The binder covered a mostly β-sheet surface on a DUF2268 domain-containing protein from a Candidatus Saccharibacteria bacterium, taking in the edge of the N-terminal strand, an aromatic patch beside it and parts of the nearby helices.

Target sequence: MMKVHLAEADWGSANAAFREQYVGLLTNAYEDVTELLPFGSSQVNFFVQPRAYNLIDETHDNGHTHNSEFIEIAFDPEYFVGQPEAVLKSHIQGTVFHEMNHAARYNLGIWHESFLDSCLLEGLATVFEREYAETTPLWGAYPSNCDEWLQEVQRLGEGIDTGQYMFAHEDGRKWIGYKIGTYLVDQALQRSGKTIVELTQLTCSDIMNLAGVKE

Starting minibinder, 65 residues: MSYKVTEDDKLLVQFGSVEFYAGKFDGKYIIVAVIEENGKDTTEILLFVDDKEFSIEDLTITVVN

Co-folded model of the target and the binder:
Amino acid sequence: MMKVHLAEADWGSANAAFREQYVGLLTNAYEDVTELLPFGSSQVNFFVQPRAYNLIDETHDNGHTHNSEFIEIAFDPEYFVGQPEAVLKSHIQGTVFHEMNHAARYNLGIWHESFLDSCLLEGLATVFEREYAETTPLWGAYPSNCDEWLQEVQRLGEGIDTGQYMFAHEDGRKWIGYKIGTYLVDQALQRSGKTIVELTQLTCSDIMNLAGVKE
Amino acid sequence: MSYKVTEDDKLLVQFGSVEFYAGKFDGKYIIVAVIEENGKDTTEILLFVDDKEFSIEDLTITVVN
Repeated sequence: MMKVHLAEADWGSANAAFREQYVGLLTNAYEDVTELLPFGSSQVNFFVQPRAYNLIDETHDNGHTHNSEFIEIAFDPEYFVGQPEAVLKSHIQGTVFHEMNHAARYNLGIWHESFLDSCLLEGLATVFEREYAETTPLWGAYPSNCDEWLQEVQRLGEGIDTGQYMFAHEDGRKWIGYKIGTYLVDQALQRSGKTIVELTQLTCSDIMNLAGVKE
Repeated sequence: MSYKVTEDDKLLVQFGSVEFYAGKFDGKYIIVAVIEENGKDTTEILLFVDDKEFSIEDLTITVVN
């Protein structure tokens, strides 16, 4: 079961018909994920808000999973109003698939303590949306030398600046943690032959072992 | 520093372990979520609205489905 909570704030040019279209596409994406991740939460609440700030520059939206039952979605209605439905659908699917993967892991009670655990959390969601929502997430586009980025993060240990490594590093790199996580999940998939749905149910330690990484 | 909900804040909607309030912070109207996990409340400011365009009564949440 799901509910959509629309913040009645500045929707700008997004009229009632647009909001109905948005909710319909969100509902369809939710239903698709519940079939793919049957171990996810039985109740998911989406809080949807219009805003022009704190969005991903390239996609004009953002998502955040607070717990197994609560997902926040923000987007810039001025960017999306007037776009073809396929554009809106693609953005909604990417965000919903990504965030519901997080919610499913929270529902299973899987612990994420270290920075690398957070990388795996994001990598699982990134690979899941890439495979099933037909997206090409920028935060999953790891370089050919991503193993060097992993070693860098391992050397820094608990002193790591999580904001810089998860989002925007002062040296100009973006999404380092997301890219490391995506790389590790791809390694685990290749080495184990498991599906992304099966990996989503595993502990971070199990995934690291499948990826061939010793801590 | 986290925002603390007071009796002056207006409860908009509640589901499970989450409550949404309309309030005022730093000269702006806000929508804030209070999320209970493991016996502990976490407060997240979700939205800021310039109070010159809206009143606190205009801050609502429409529930669909």

In the starting design, the binder's fifth strand and the loop before it paired with that edge, T60, T62 and V64 making backbone hydrogen bonds to target E8, L6 and V4. Binder F15, V18, F20, I31, I35 and L46 lay across the patch formed by target H5, F47, H66 and F70. All structures here were computed, and each substitution's effect was judged from those predictions, not measured.

## Candidate 1: I31V

I31V left the modelled interaction essentially unchanged. Valine, one carbon shorter, still reached target F47 from the binder's third strand, so the extra carbon appeared dispensable. The starting sequence remained the working design.

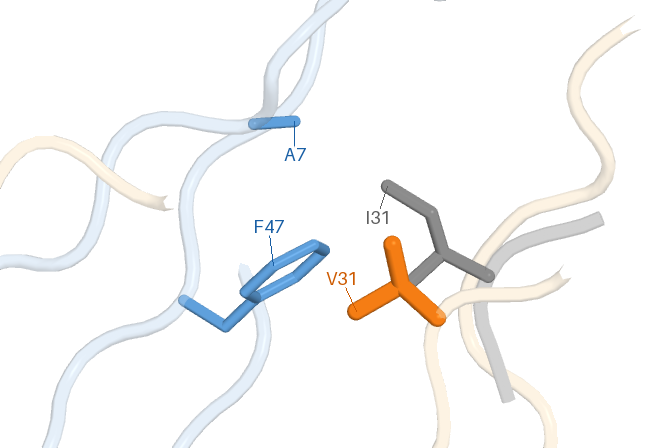
I31V beside target A7 and F47, with the old side chain gray, the new one orange and target residues blue. The close-ups each come from a single predicted structure, whose polar contacts are dashed; the discussion ignores those that don't recur across predictions.

## Candidate 2: S17F+V18K+I31L

With S17F+V18K+I31L, the modelled interaction became far weaker. Binder V18 and I31 had rested on target F70 and F47, while the loop residue S17 grazed target N67. A lysine against an aromatic patch was a plausible liability, but the complex could not be modelled confidently and no single substitution could be blamed.

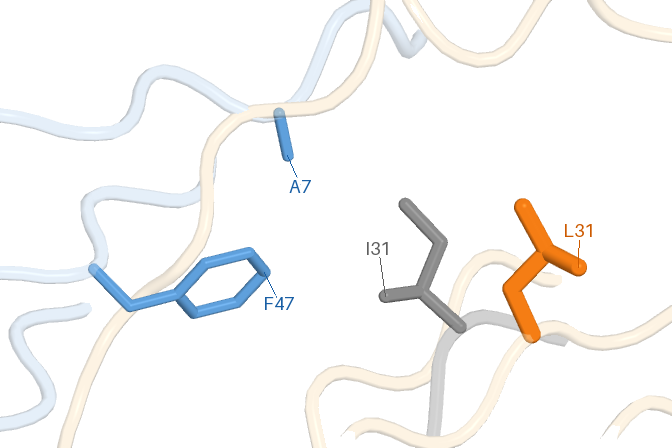
I31L laid onto the earlier pose, near target A7 and F47.

## Candidate 3: V13S

V13S strengthened the modelled interaction and entered the working design. On the binder's first strand, valine had only brushed target H5, whereas serine formed a hydrogen bond with it. Giving the histidine a polar partner probably helped, though binder F15 also moved, leaving target H5 and F70 for M1, M2 and K3.

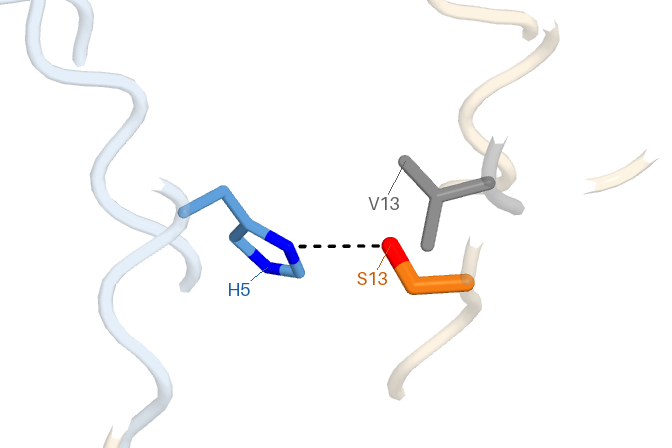
V13S next to target H5.

## Candidate 4: I35F

I35F weakened the modelled interaction greatly. The isoleucine, on the third strand, had sat against target N67 and F70. With phenylalanine the binder had no reliable placement, perhaps because the larger, rigid ring did not fit that space.

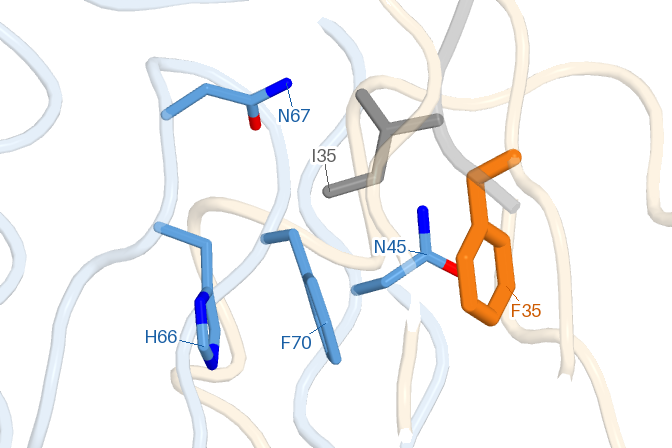
I35F laid onto the earlier pose, with target N45, H66, N67 and F70.

## Candidate 5: S13G+G16Q+V63I

The modelled interaction was much weaker after S13G+G16Q+V63I, and the binder's position became uncertain. The substitutions removed the serine that bonded to target H5, added a side chain to a loop skirting target Q43 and E69, and enlarged a fifth-strand valine lying against target K3 and H5. This candidate alone could not separate their effects.

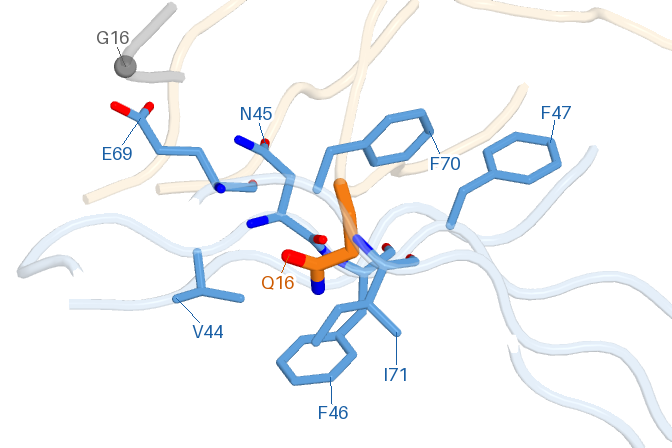
G16Q laid onto the earlier pose, near target V44, N45, E69 and F70.

## Candidate 6: F15I+S17L+V63A

F15I+S17L+V63A gave a weaker modelled interaction. Binder F15 had spanned target M1 to K3 and Q43 to N45, but isoleucine settled on target H5 instead, and the bond from binder S13 to that histidine disappeared. Leucine at 17 lost serine's hydrogen bonds to target E69, and alanine at 63 gave up valine's packing against target K3 and H5. Any of these losses could have contributed.

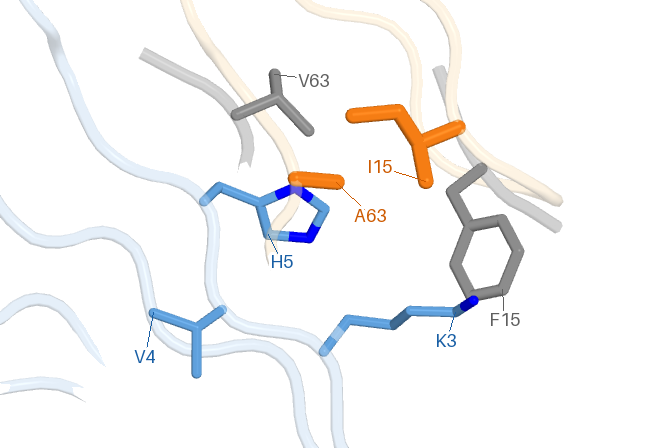
F15I and V63A with target K3, V4 and H5, the old binder laid onto the new pose.

## Candidate 7: V18S

V18S made the modelled interaction weaker. From the second strand, valine had pressed against target N45 and F70, which serine only skimmed. The face of F70 seemed to want a nonpolar partner with more bulk than serine offered.

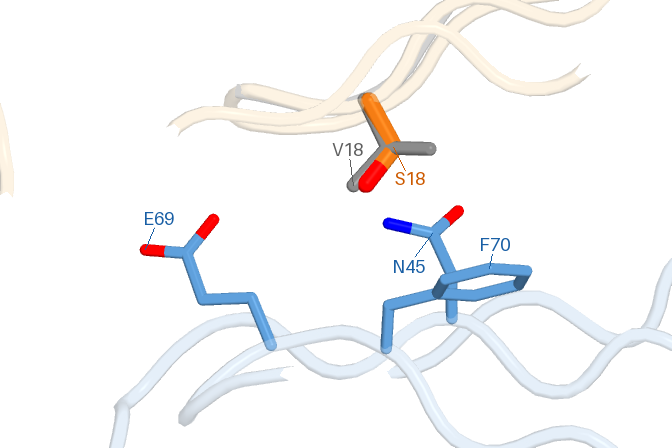
V18S beside target N45, E69 and F70.

## Candidate 8: F20N

After F20N, the modelled interaction weakened sharply. This second-strand phenylalanine had occupied the middle of the patch, touching target H5, N45, F47 and F70. No dependable complex emerged with asparagine, presumably because a small amide could not replace a ring packed among other rings.

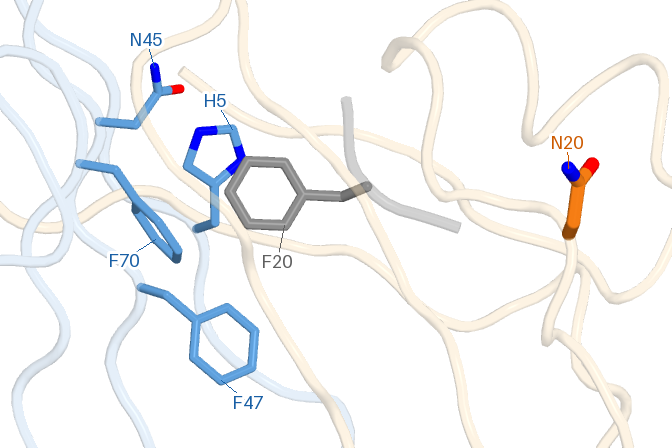
F20N laid onto the earlier pose, among target H5, N45, F47 and F70.

## Candidate 9: S13W+S17N+F48R

Together, S13W+S17N+F48R weakened the modelled interaction. The binder shifted, and its new fourth-strand arginine gained packing and a backbone hydrogen bond with target Y53. However, neither W13 nor N17 kept the serines' hydrogen bonds to target H5 and E69, and binder F15 left the target's N-terminus. Those losses apparently outweighed the gain.

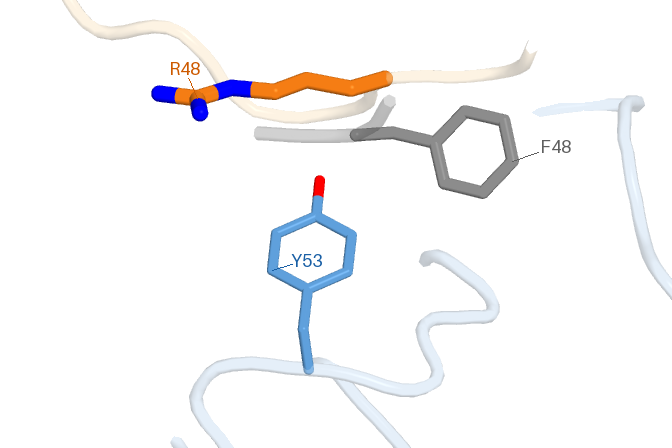
F48R with target Y53, the old binder laid onto the new pose.

## Candidate 10: F15S

F15S made no appreciable difference to the modelled interaction. Serine lost most of the ring's packing, but stayed against target K3, kept the backbone hydrogen bond to target N45 and added hydrogen bonds to target Q43 and N45. Polar contacts seemed to compensate on this partly polar surface. The working design retained F15.

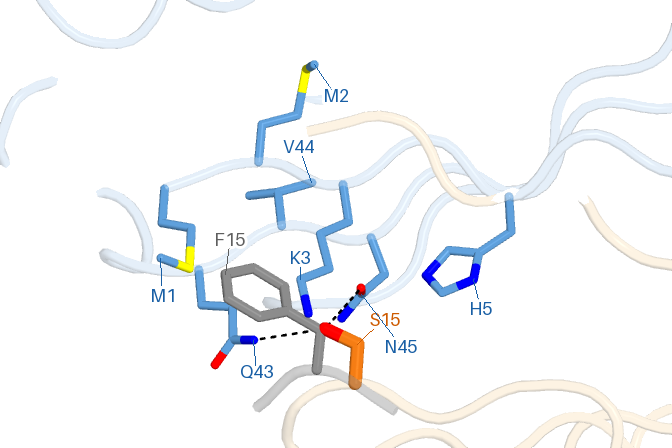
F15S among target M1 to K3, H5 and Q43 to N45.

## Candidate 11: F15L+L47V+N65I

A far weaker modelled interaction followed F15L+L47V+N65I. Besides replacing the ring at binder position 15, this shortened a fourth-strand leucine that had contacted target F47, F70 and E72, and removed the terminal asparagine that had hydrogen-bonded to target K3. Without a trustworthy model of the new complex, the cause stayed unresolved.

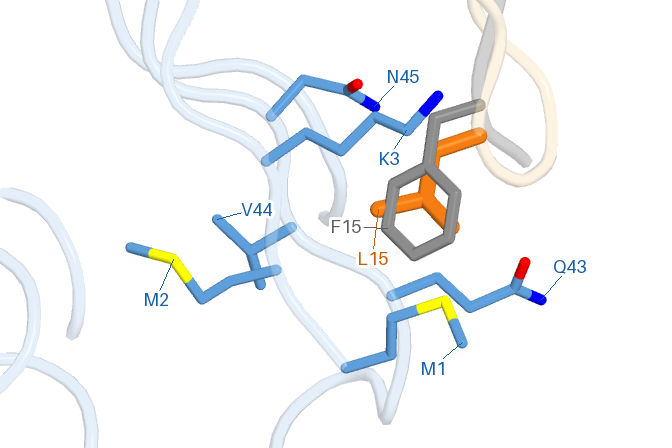
F15L with target M1 to K3 and Q43 to N45.

## Candidate 12: S17D

The modelled interaction got weaker with S17D. The loop serine had hydrogen-bonded to target E69, while aspartate put a negative charge near that glutamate. Repulsion was the likely reason the binder shifted, losing its S13 bond to target H5 and its F15 contacts with target M1 and M2.

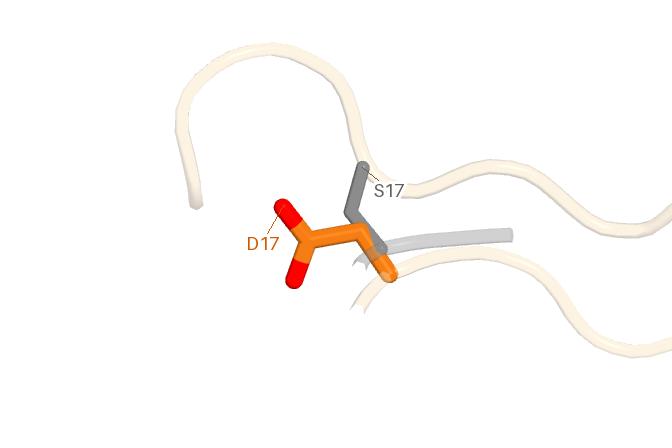
S17D, the old binder laid onto the new pose, with no target residue close enough to draw.

## Candidate 13: F20S

F20S left the modelled interaction much weaker, and the binder could not be placed with confidence. Like asparagine, serine was probably too small and polar to cover target H5, F47 and F70 as the phenylalanine had.

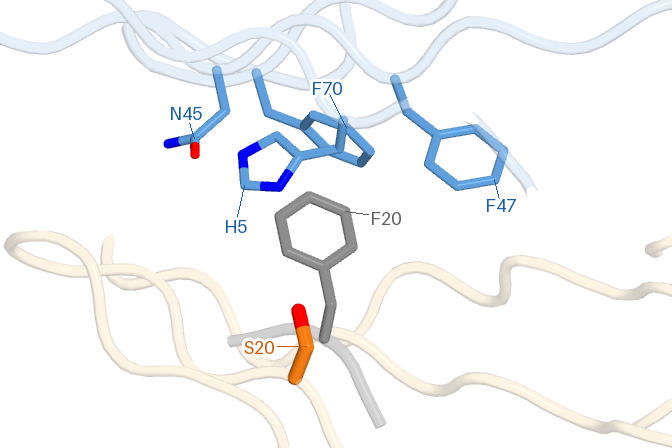
F20S laid onto the earlier pose, among target H5, N45, F47 and F70.

## Candidate 14: F15Q

F15Q weakened the modelled interaction. Glutamine lay against target K3 and H5 and kept the backbone bond to target N45. It made neither phenylalanine's broad packing nor serine's extra hydrogen bonds, which may explain why one polar replacement was tolerated and the other was not.

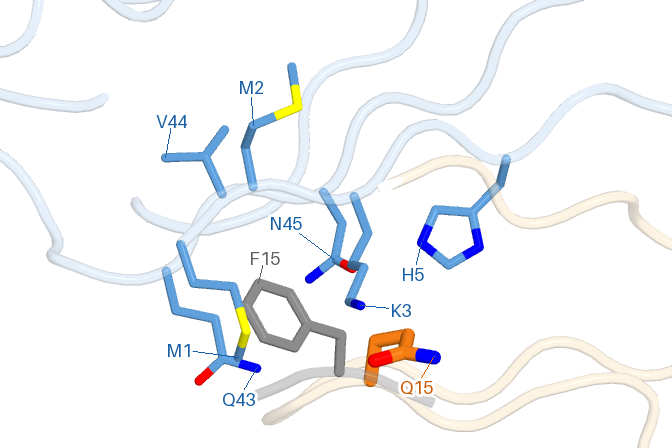
F15Q among target M1 to K3, H5 and Q43 to N45.

## Candidate 15: G16Q

On its own, G16Q made the modelled interaction far weaker, leaving no credible placement. Glycine's faint contacts with target Q43 and E69 did not explain so large an effect. The binder's loop may have needed glycine's backbone freedom, or lacked room for a side chain. This substitution could therefore have been enough to account for candidate 5.

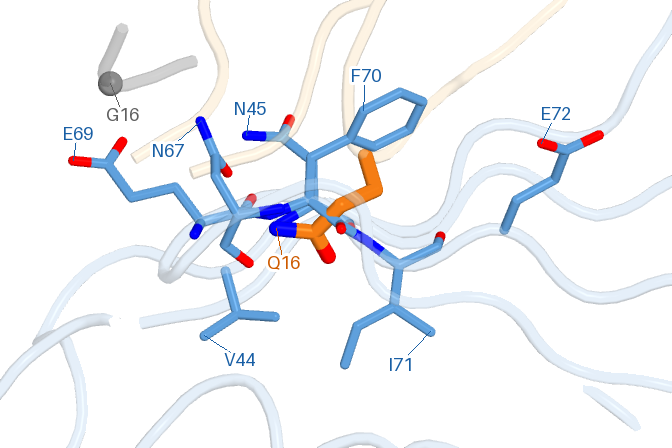
G16Q laid onto the earlier pose, near target N45, N67, E69 and F70.

## Candidate 16: L47D+D58S+I61M

L47D+D58S+I61M produced a weaker modelled interaction. Methionine kept isoleucine's contacts with target H5 and F47, and the loop serine lost only a glancing contact with target E8. Aspartate at 47, however, gave up leucine's packing against target F47, F70 and E72. A carboxylate suited that aromatic and acidic surface poorly, making it the likeliest cause, though it was not tested alone. The binder also shifted, and its T60 lost the backbone bond to target E8.

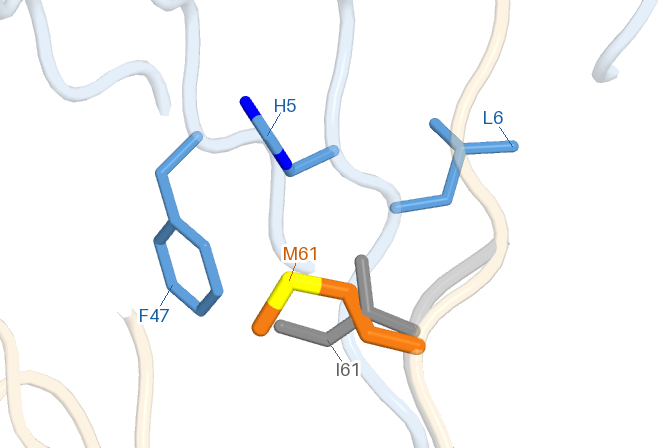
I61M beside target H5, L6 and F47.

## Candidate 17: Q14E+E44V+T62I

With Q14E+E44V+T62I, the modelled interaction became far stronger, and all three were kept. On the binder's fourth strand, valine at 44 met target H66, where the working design's glutamate had made no lasting contact. Isoleucine at 62 preserved the backbone pairing with target L6 while its packing moved from that leucine to target E8. Binder position 14 had no stable target contact before or after.

Elsewhere, binder I35 regained target H66 and binder L46 settled onto target F47 and F70, although some contacts were lost, including binder I31 with target F47. Better nonpolar coverage of the patch was a reasonable explanation, but the credit could not be divided among the three.

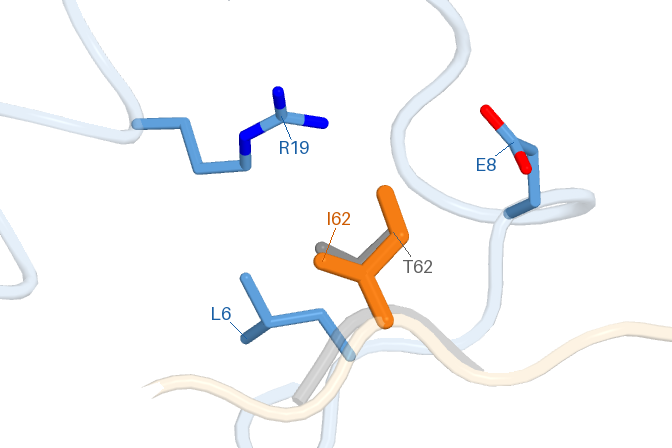
T62I with target L6, E8 and R19.

## What the predictions favored

The best design overall was candidate 17, carrying V13S+Q14E+E44V+T62I, with a far stronger modelled interaction than the start and a confidently predicted interface.

Final sequence: MSYKVTEDDKLLSEFGSVEFYAGKFDGKYIIVAVIEENGKDTTVILLFVDDKEFSIEDLTIIVVN

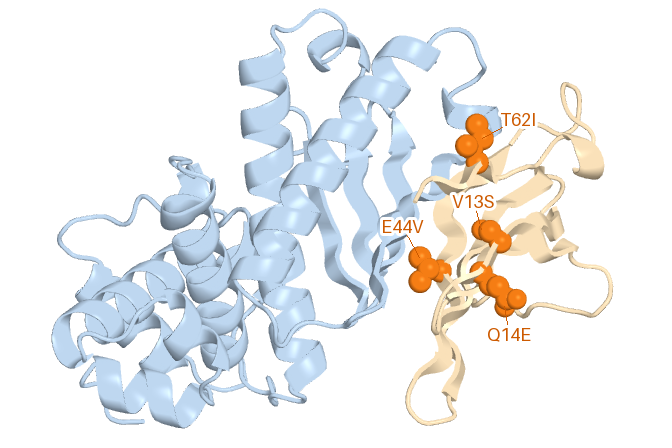
The final complex, with the target pale blue, the binder pale orange and side chains that differ from the start as orange spheres.

The predictions favored a binder that paired its backbone at 60, 62 and 64 with the target's N-terminal edge and covered target H5, F47, H66 and F70 with nonpolar side chains. That meant an aromatic ring at binder position 20 and aliphatic residues at 18, 35 and 46, with V44 and I62 favored as part of a group. At the rim, they favored serines at binder 13 and 17 to hydrogen-bond with target H5 and E69, glycine at 16, and either phenylalanine's packing or serine's hydrogen bonds at 15.

They disfavored small polar residues at binder 18 or 20, phenylalanine at 35, glutamine at 15 or 16, and a negative charge at 17, beside target E69.